Side-chain swaps in a nanobody against a rhodanese domain-containing protein

The target is a rhodanese domain-containing protein from Thoracicalcarea.

Target sequence, possibly a single domain: MHSLQAADFAAVKEAVDTGSATIVDVRNPGELQEEGKIPKAINLPLPELKQAMELSAEEFQQKYGCARPGQTEPLILHCKGGIRAAKAAGQLTESGYSNLKVYQGSFADWVSNGGPVEK

Starting nanobody, numbered sequentially like the target: QVQLVESGGGLVQAGASLRLSCAASGSISNNPASFMGWYRQAPGKQRELVAAIFTEIGRPNYADSVKGRFTISRDRAKNMVYLQMNSLKPEDTAVYYCNFLNFLTGGFEESWGQGTQVTVSS

Predicted complex (target, then binder):
């Protein structure tokens, strides 16, 4: 099992531009609607994340509009300021995820660095 | 396992200041995702983040409701985290819990303190 790593703005920008990792936004959906999202990010809110990992593949697709990420797929986790993303990393590690990075500055850092925002 | 002990709570009037302390005992990793911080829970409400600091880089995070009034800091030598709470309001009344998420090789641990009561009277 690999040590949990950090991602910075450049790594997330690369993921947006090339698809090098799946960006997972653990904010509540209202935050995305009000503030926008990082392009291509999927939204898996932290309060329901453990339950989401227990769903069938069909249930997950139906609820979240995307396939559940594979356990070895490179994931970058973020929230508003990084703390919820760190908690999500703990939960995903328990669910068998082995290729995780936390964007510590998260959406606040993305906006501060002028990253494109989708609404 | 890391044990957390909070102190510094109490009953104060609106506009006053308090300083909470959290002492951590045990091994602390340098993993960039590890953090120490404070959550609070008011009667009838869910526990919510107040402030936290990533332990490796020292990056603070604040809830919007406390930004500008509360300051989180850390003493690395003493394994302490502090929450300076200025301009306290009655809506800050809650039990305040120290929280530590400590990422270790091959896993993580999450620790919670027993809580310290902060009561702000009008």
């Amino acid at each position: 099992m690999h040590s949990l790593q950090a991602a910075d703005f450049a790594a997330v920008k690369e993921a947006v531009d090339t698809g090098s990792a799946t960006i997972v936004d653990v904010r509540n959906p209202g935050e995305l609607q009000e503030e926008g999202k990082i392009p291509k990010a999927i939204n898996l809110p932290l309060p329901e994340l453990k339950q989401a990992m227990e769903l069938s593949a069909e249930e997950f697709q139906q609820k979240y509009g995307c396939a559940r990420p594979g356990q070895t797929e490179p994931l970058i986790l973020h929230c508003k300021g990084g703390i919820r993303a760190a908690k999500a990393a703990g939960q995903l590690t328990e669910s068998g995820y082995s290729n995780l990075k936390v964007y510590q500055g998260s959406f606040a850092d993305w906006v501060s660095n002028g990253g494109p925002v989708e609404k | 396992q890391v044990q957390l002990v909070e102190s510094g709570g109490g009953l104060v009037q609106a506009g006053a200041s308090l300083r909470l302390s959290c002492a951590a005992s045990g091994s602390i990793s340098n993993n960039p995702a590890s953090f120490m911080g404070w959550y609070r829970q008011a009667p009838g409400k869910q526990r919510e983040l107040v402030a936290a600091i990533f332990t490796e880089i020292g990056r603070p995070n604040y809830a919007d409701s406390v930004k500008g009034r509360f300051t989180i800091s850390r003493d690395r030598a003493k394994n302490m985290v502090y929450l300076q709470m200025n301009s306290l309001k009655p809506e800050d009344t809650a039990v305040y819990y120290c929280n530590f998420l400590n990422f270790l090789t091959g896993g993580f641990e999450e620790s919670w303190g027993q809580g310290t009561q902060v009561t702000v009277s009008s």

All structures here, and all verdicts on whether binding improves, weakens or holds, are computed rather than measured.

Step 1 pairs Pro32→Leu in the binder's CDR1 with Phe108→Ile in CDR3, and predicted affinity is far lower than for the starting design. Pro32 had rested against target Gln5 and Ala6, its backbone hydrogen-bonded to target Gln104, while Phe108 covered target Gly90 and Glu94. The variant cannot be placed reliably on the target. Losing either proline's rigidity or the broad aromatic ring could be responsible. The starting design remains the incumbent, the best so far and the base for further swaps.

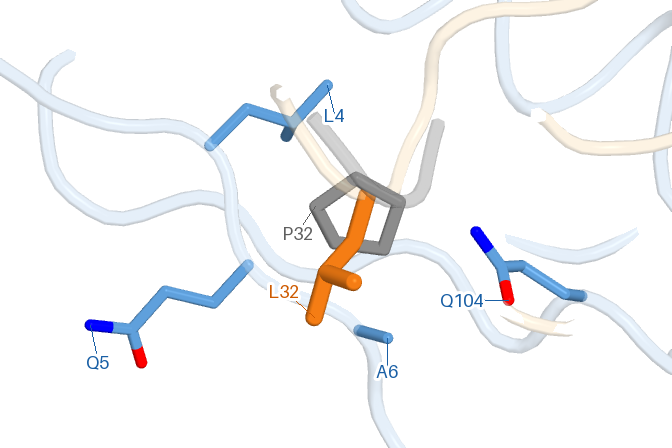
Pro32→Leu beside target Leu4, Gln5, Ala6 and Gln104, with the old side chain gray, the new one orange and target residues blue. These views use one predicted model apiece and draw its polar contacts as dashes; the discussion ignores those that don't recur across predictions.

Step 2, Asn31→Val in CDR1, scores far below the incumbent. Asn31 had touched target Leu4 and hydrogen-bonded to its backbone. With valine, no trustworthy complex emerges. Its branching close to the backbone may suit this loop poorly, though that is only an inference.

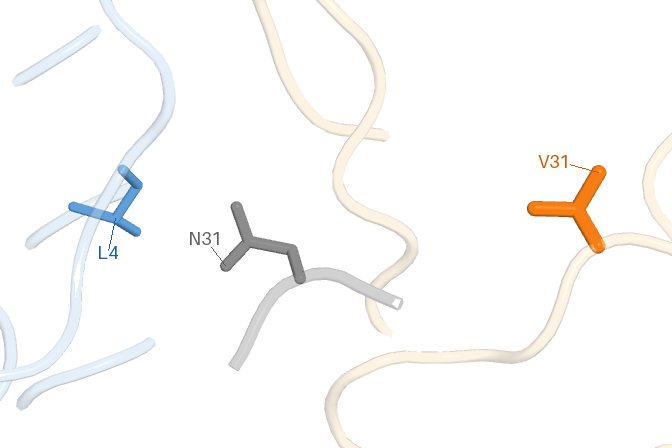
Asn31→Val near target Leu4, with the variant overlaid on the earlier design's pose.

Step 3 combines Ser34→Asp in CDR1 with Phe108→Trp, and predicted affinity is higher. Tryptophan keeps the packing against target Gly90 and Glu94 and adds hydrogen bonds to Glu94 and the Gly90 backbone. Its ring NH offers a donor that phenylalanine lacks. Binder Ile57 also comes to rest on target Gln104. Position 34 makes no lasting contact before or after, but it could influence the loop, so neither swap gets sole credit. Both are carried forward.

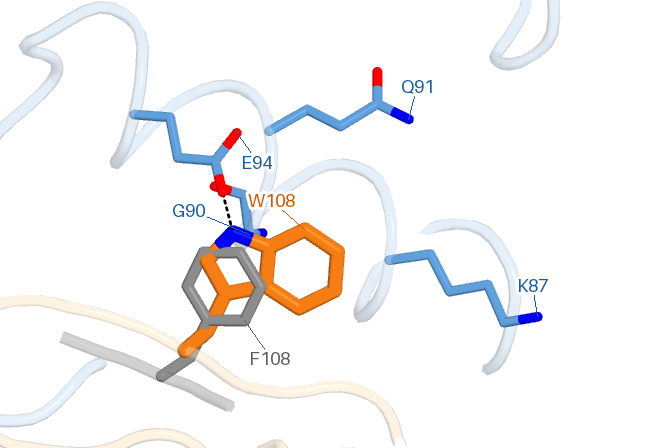
Phe108→Trp among target Lys87, Gly90, Gln91 and Glu94.

In step 4, the CDR3 swaps Phe103→Asn and Gly106→Asn leave predicted affinity much lower. Phe103 had spanned target Leu4, Ala89 and Gly90, whereas asparagine reaches only Leu4. Position 106 merely trades a glancing touch on target Met1 for one on Glu94. Elsewhere, CDR1 gains some packing, but binder Leu49 leaves target Ile83, and Asn31 and Trp108 lose their hydrogen bonds to the target backbone. A small polar group probably serves the nonpolar patch under position 103 badly, although the swaps are not separated.

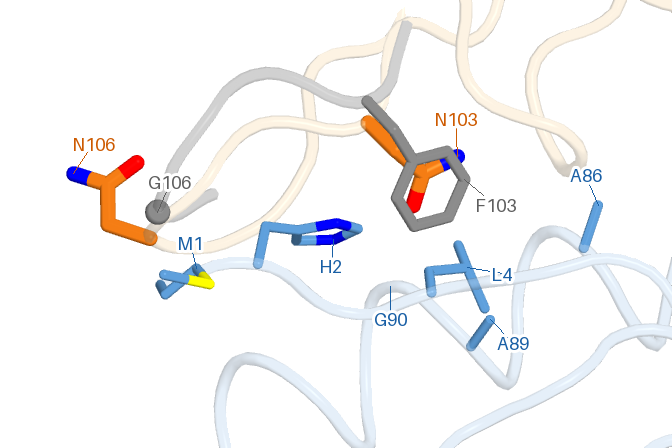
Phe103→Asn and Gly106→Asn with target Met1, Leu4, Ala89 and Gly90.

Step 5 brings Phe35→Tyr in CDR1 together with Trp108→Ile and scores below the incumbent. Tyrosine meets the same target residues as phenylalanine: Ile83, Ala86 and Lys87. Isoleucine stays on target Gly90 and picks up Thr93, but gives up Glu94 and tryptophan's hydrogen bonds. The visible loss is at 108, yet a cost from the added hydroxyl at 35 cannot be excluded.

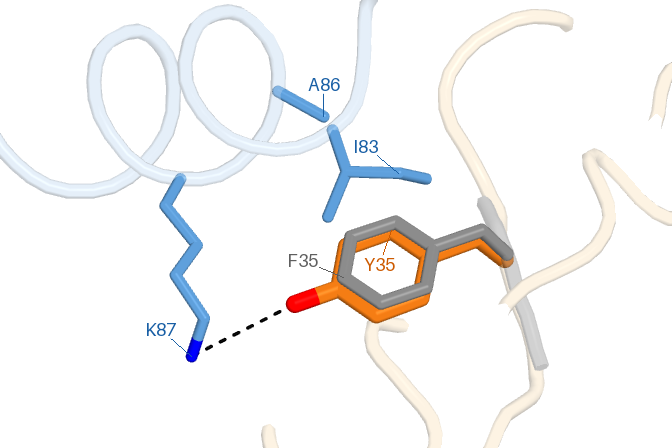
Phe35→Tyr beside target Ile83, Ala86 and Lys87.

With Phe54→Asn and Ile57→Gln, both in CDR2, step 6 scores far below the incumbent. Phe54 had lain across target Gly82, Ile83 and Gln104, with Ile57 also against Gln104. The variant has no dependable binding position. Replacing both hydrophobic side chains with amides plausibly removes packing that holds this loop on the target.

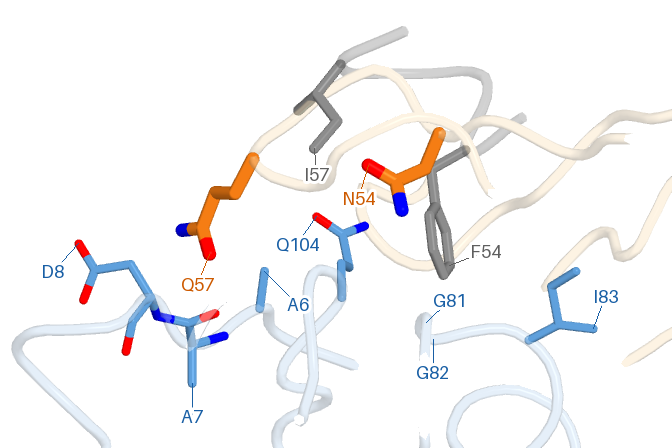
Phe54→Asn and Ile57→Gln near target Gly81, Gly82, Ile83 and Gln104.

Step 7 makes Asn31→Gly and, in CDR3, Leu101→Phe, and the pair scores above the incumbent. Phenylalanine sits on target Ala86 and Lys87 as leucine did, perhaps offering a broader face to the alanine methyl and lysine's hydrocarbon stem. Glycine gives up the contacts with target Leu4, but neighbouring Pro32 gains target Leu4 and Gln5, and Ala33 gains target Ala86. Trp108 loses its hydrogen bond to target Gly90. Since the Asn31 hydrogen bond proves dispensable here, valine's earlier trouble more likely lay in its shape. Both swaps are kept.

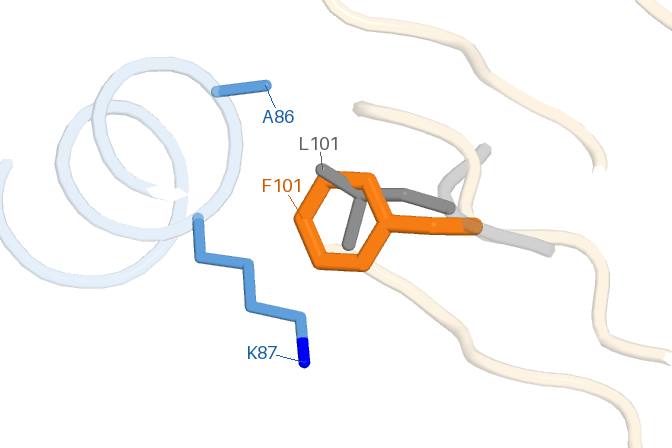
Leu101→Phe beside target Ala86 and Lys87.

Step 8 tries Phe101→Ile, and predicted affinity is far lower. Isoleucine retains target Lys87 but misses Ala86. Other contacts shift too: despite gains such as Trp108's restored bond to target Gly90, binder Pro32 loses target Leu4, Ala33 loses target Ala86, and Glu56 loses a hydrogen bond to target Gln104. The shorter, branched side chain seems unable to fill the ring's place.

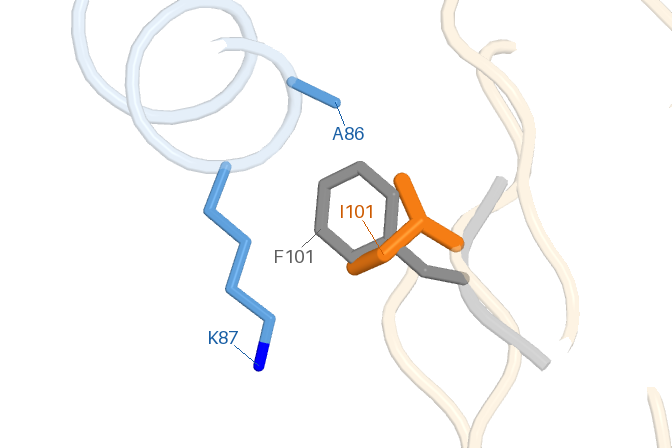
Phe101→Ile beside target Ala86 and Lys87.

Ala52→Pro in CDR2, step 9, scores far below the incumbent. Both residues touch target Ile83, so the local contact does not explain the drop. Farther away, binder Arg59 stops packing against target Gln104, and binder Glu110 loses its salt bridge to target Lys87. Proline constrains the backbone and lacks an amide hydrogen, so it may distort how the nanobody sits.

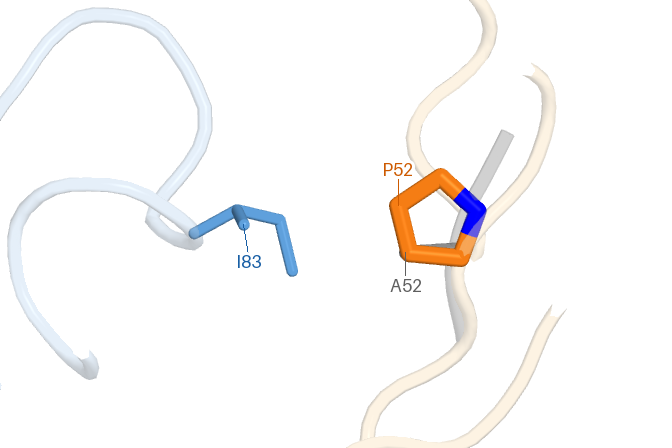
Ala52→Pro next to target Ile83.

Step 10 is Trp108→Lys, which gives much lower predicted affinity. Tryptophan had covered target Gly90 and Glu94 while hydrogen-bonding to the latter. A lysine might seem a natural partner for that glutamate, but no convincing complex is predicted. A flexible charged chain apparently cannot stand in for a flat ring here.

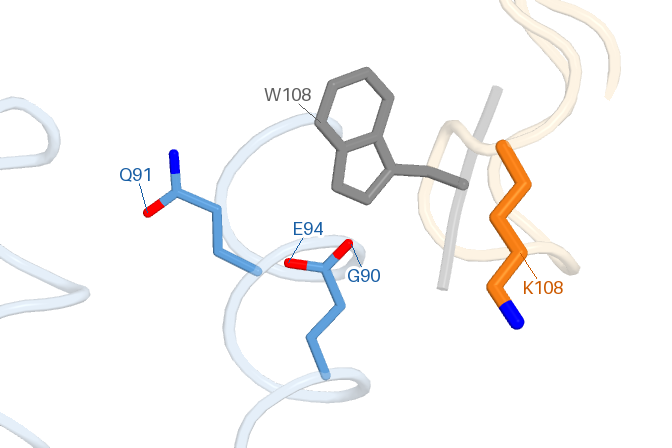
Trp108→Lys near target Gly90, Gln91 and Glu94, overlaid on the earlier design's pose.

Step 11 joins Pro32→Tyr with Phe35→His and scores far below the incumbent. Pro32 had fitted along target Leu4, Gln5 and Ala6, and Phe35 against target Ile83, Ala86 and Lys87. The variant's placement is too uncertain to read contacts from. Tyrosine adds bulk and frees the backbone, while histidine is smaller and more polar than phenylalanine, and either could disturb the fit.

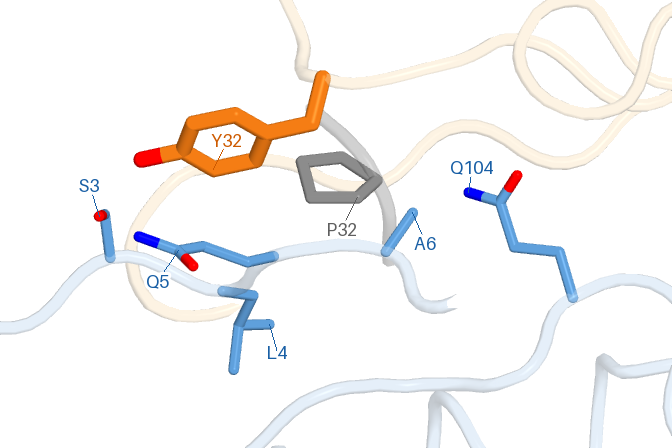
Pro32→Tyr with target Leu4, Gln5, Ala6 and Gln104.

In step 12, Phe101→Leu restores the original residue, and predicted affinity is lower. Leucine still reaches target Ala86 and Lys87, although binder Glu56 again loses its bond to target Gln104. Because Gly31 stays in place, this reversal isolates position 101 and shows that phenylalanine contributes in its own right.

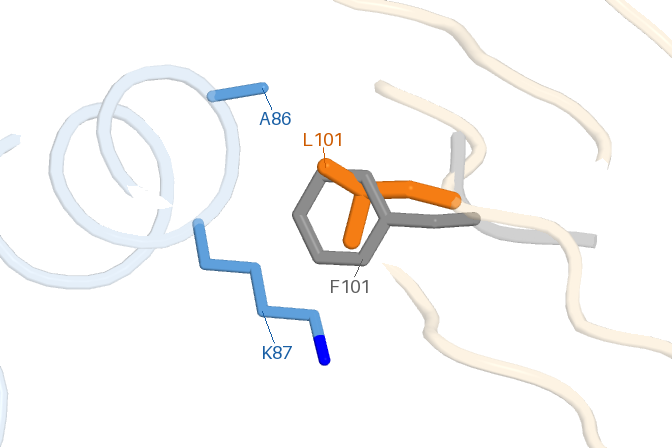
Phe101→Leu beside target Ala86 and Lys87.

Step 13, Asn61→Ser in CDR2, leaves predicted affinity about unchanged. Asparagine had packed against target Gly81 and Ile83 and hydrogen-bonded to the Gly81 backbone, whereas serine only grazes them. That bond may be worth little more than the bonds to water it replaces. The incumbent keeps Asn61.

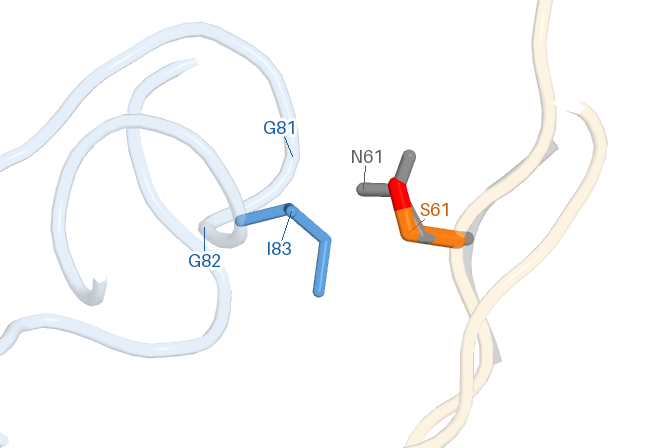
Asn61→Ser near target Gly81, Gly82 and Ile83.

With Pro32→His and Phe35→Met in step 14, predicted affinity is far lower. No reliable complex shows what becomes of proline's fit along target Leu4 to Ala6, or of the ring's contacts around target Ile83. Every replacement of Pro32 has fared badly, suggesting that it shapes CDR1, but each came with another swap.

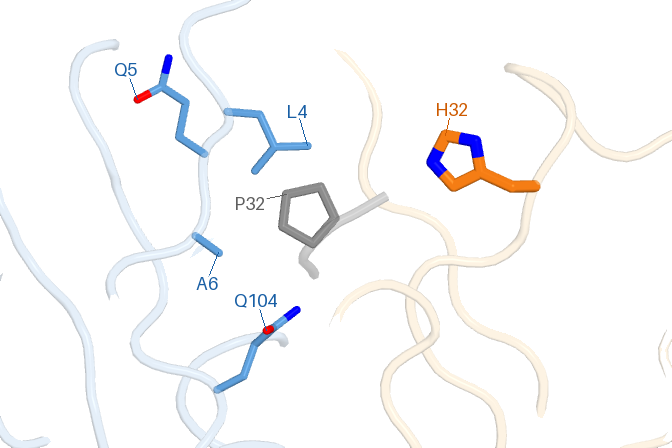
Pro32→His near target Leu4, Gln5, Ala6 and Gln104, overlaid on the earlier design's pose.

Step 15 makes Phe103→Met and scores above the incumbent. Methionine touches the same target residues as phenylalanine, namely Leu4, Ala89, Gly90 and Thr93, so the contacts alone do not explain the gain. Its long, flexible, nonpolar chain may follow this surface more closely than a rigid ring. The swap is carried forward.

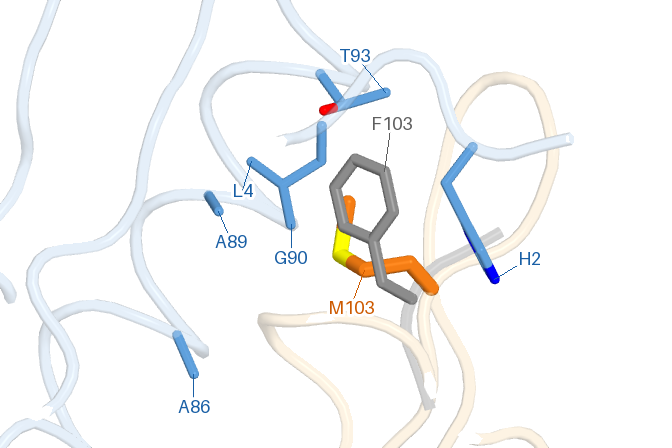
Phe103→Met among target Leu4, Ala89, Gly90 and Thr93.

Step 16 combines Phe101→Leu with Met103→Leu, and predicted affinity is much lower. Leu101 keeps target Ala86 but loses Lys87, Leu103 retains only target Leu4, and binder Glu56 loses its bond to target Gln104. Leucine at 101 was already costly alone. The larger drop here suggests that leucine also lacks the reach needed at 103.

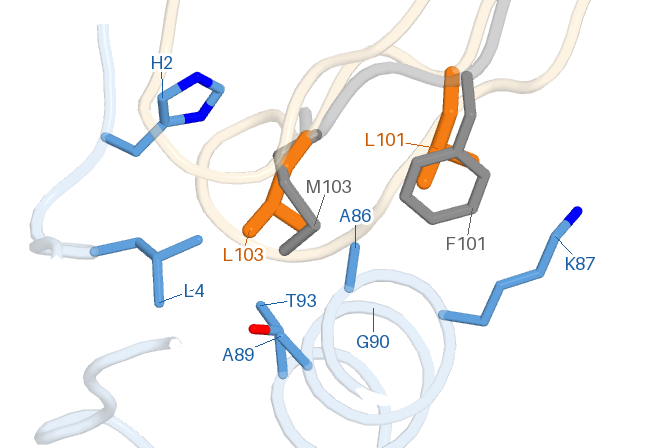
Met103→Leu and Phe101→Leu with target Leu4, Ala86, Lys87, Ala89, Gly90 and Thr93.

The best design overall comes from step 15 and carries Asn31→Gly, Ser34→Asp, Leu101→Phe, Phe103→Met and Phe108→Trp. Its predicted affinity is far higher than the starting design's, and its interface is modelled with confidence.

Final sequence: QVQLVESGGGLVQAGASLRLSCAASGSISNGPADFMGWYRQAPGKQRELVAAIFTEIGRPNYADSVKGRFTISRDRAKNMVYLQMNSLKPEDTAVYYCNFFNMLTGGWEESWGQGTQVTVSS

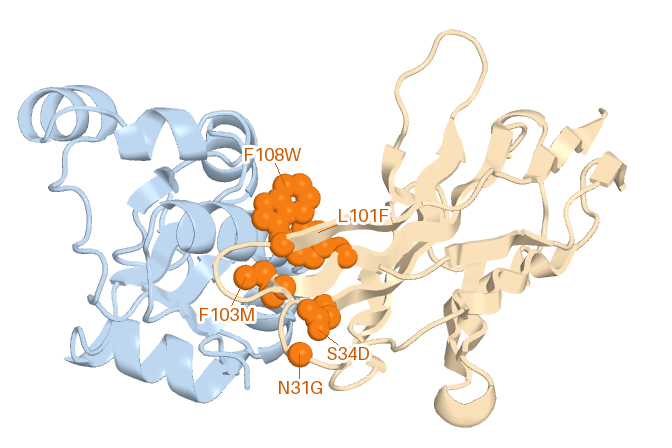
The whole final complex, with the target pale blue, the binder pale orange and side chains that differ from the start as orange spheres.

The predictions favor a binder that covers the target's helical surface from Ile83 to Glu94, along with Leu4, using large, mostly nonpolar side chains. The clearest evidence is in CDR3. Position 101 prefers phenylalanine to leucine or isoleucine over target Ala86 and Lys87. Position 103 favors nonpolar reach from target Leu4 to Thr93, with methionine ahead of phenylalanine, while asparagine and leucine appear only in losing pairs. Position 108 does best in designs with tryptophan, which both packs and hydrogen-bonds at target Glu94, and lysine there should be avoided.

Elsewhere in the binder, the predictions favor keeping rigid Pro32 and hydrophobic Phe35, Phe54 and Ile57, though that evidence comes from paired swaps. They accept glycine or asparagine at 31 and serine or asparagine at 61, but disfavor valine at 31 and proline at 52. Around this packing, the best design has polar links from Tyr39 and Glu110 to target Lys87, from Glu56 to target Gln104 and from Arg59 to target Asp109, none of them tested directly.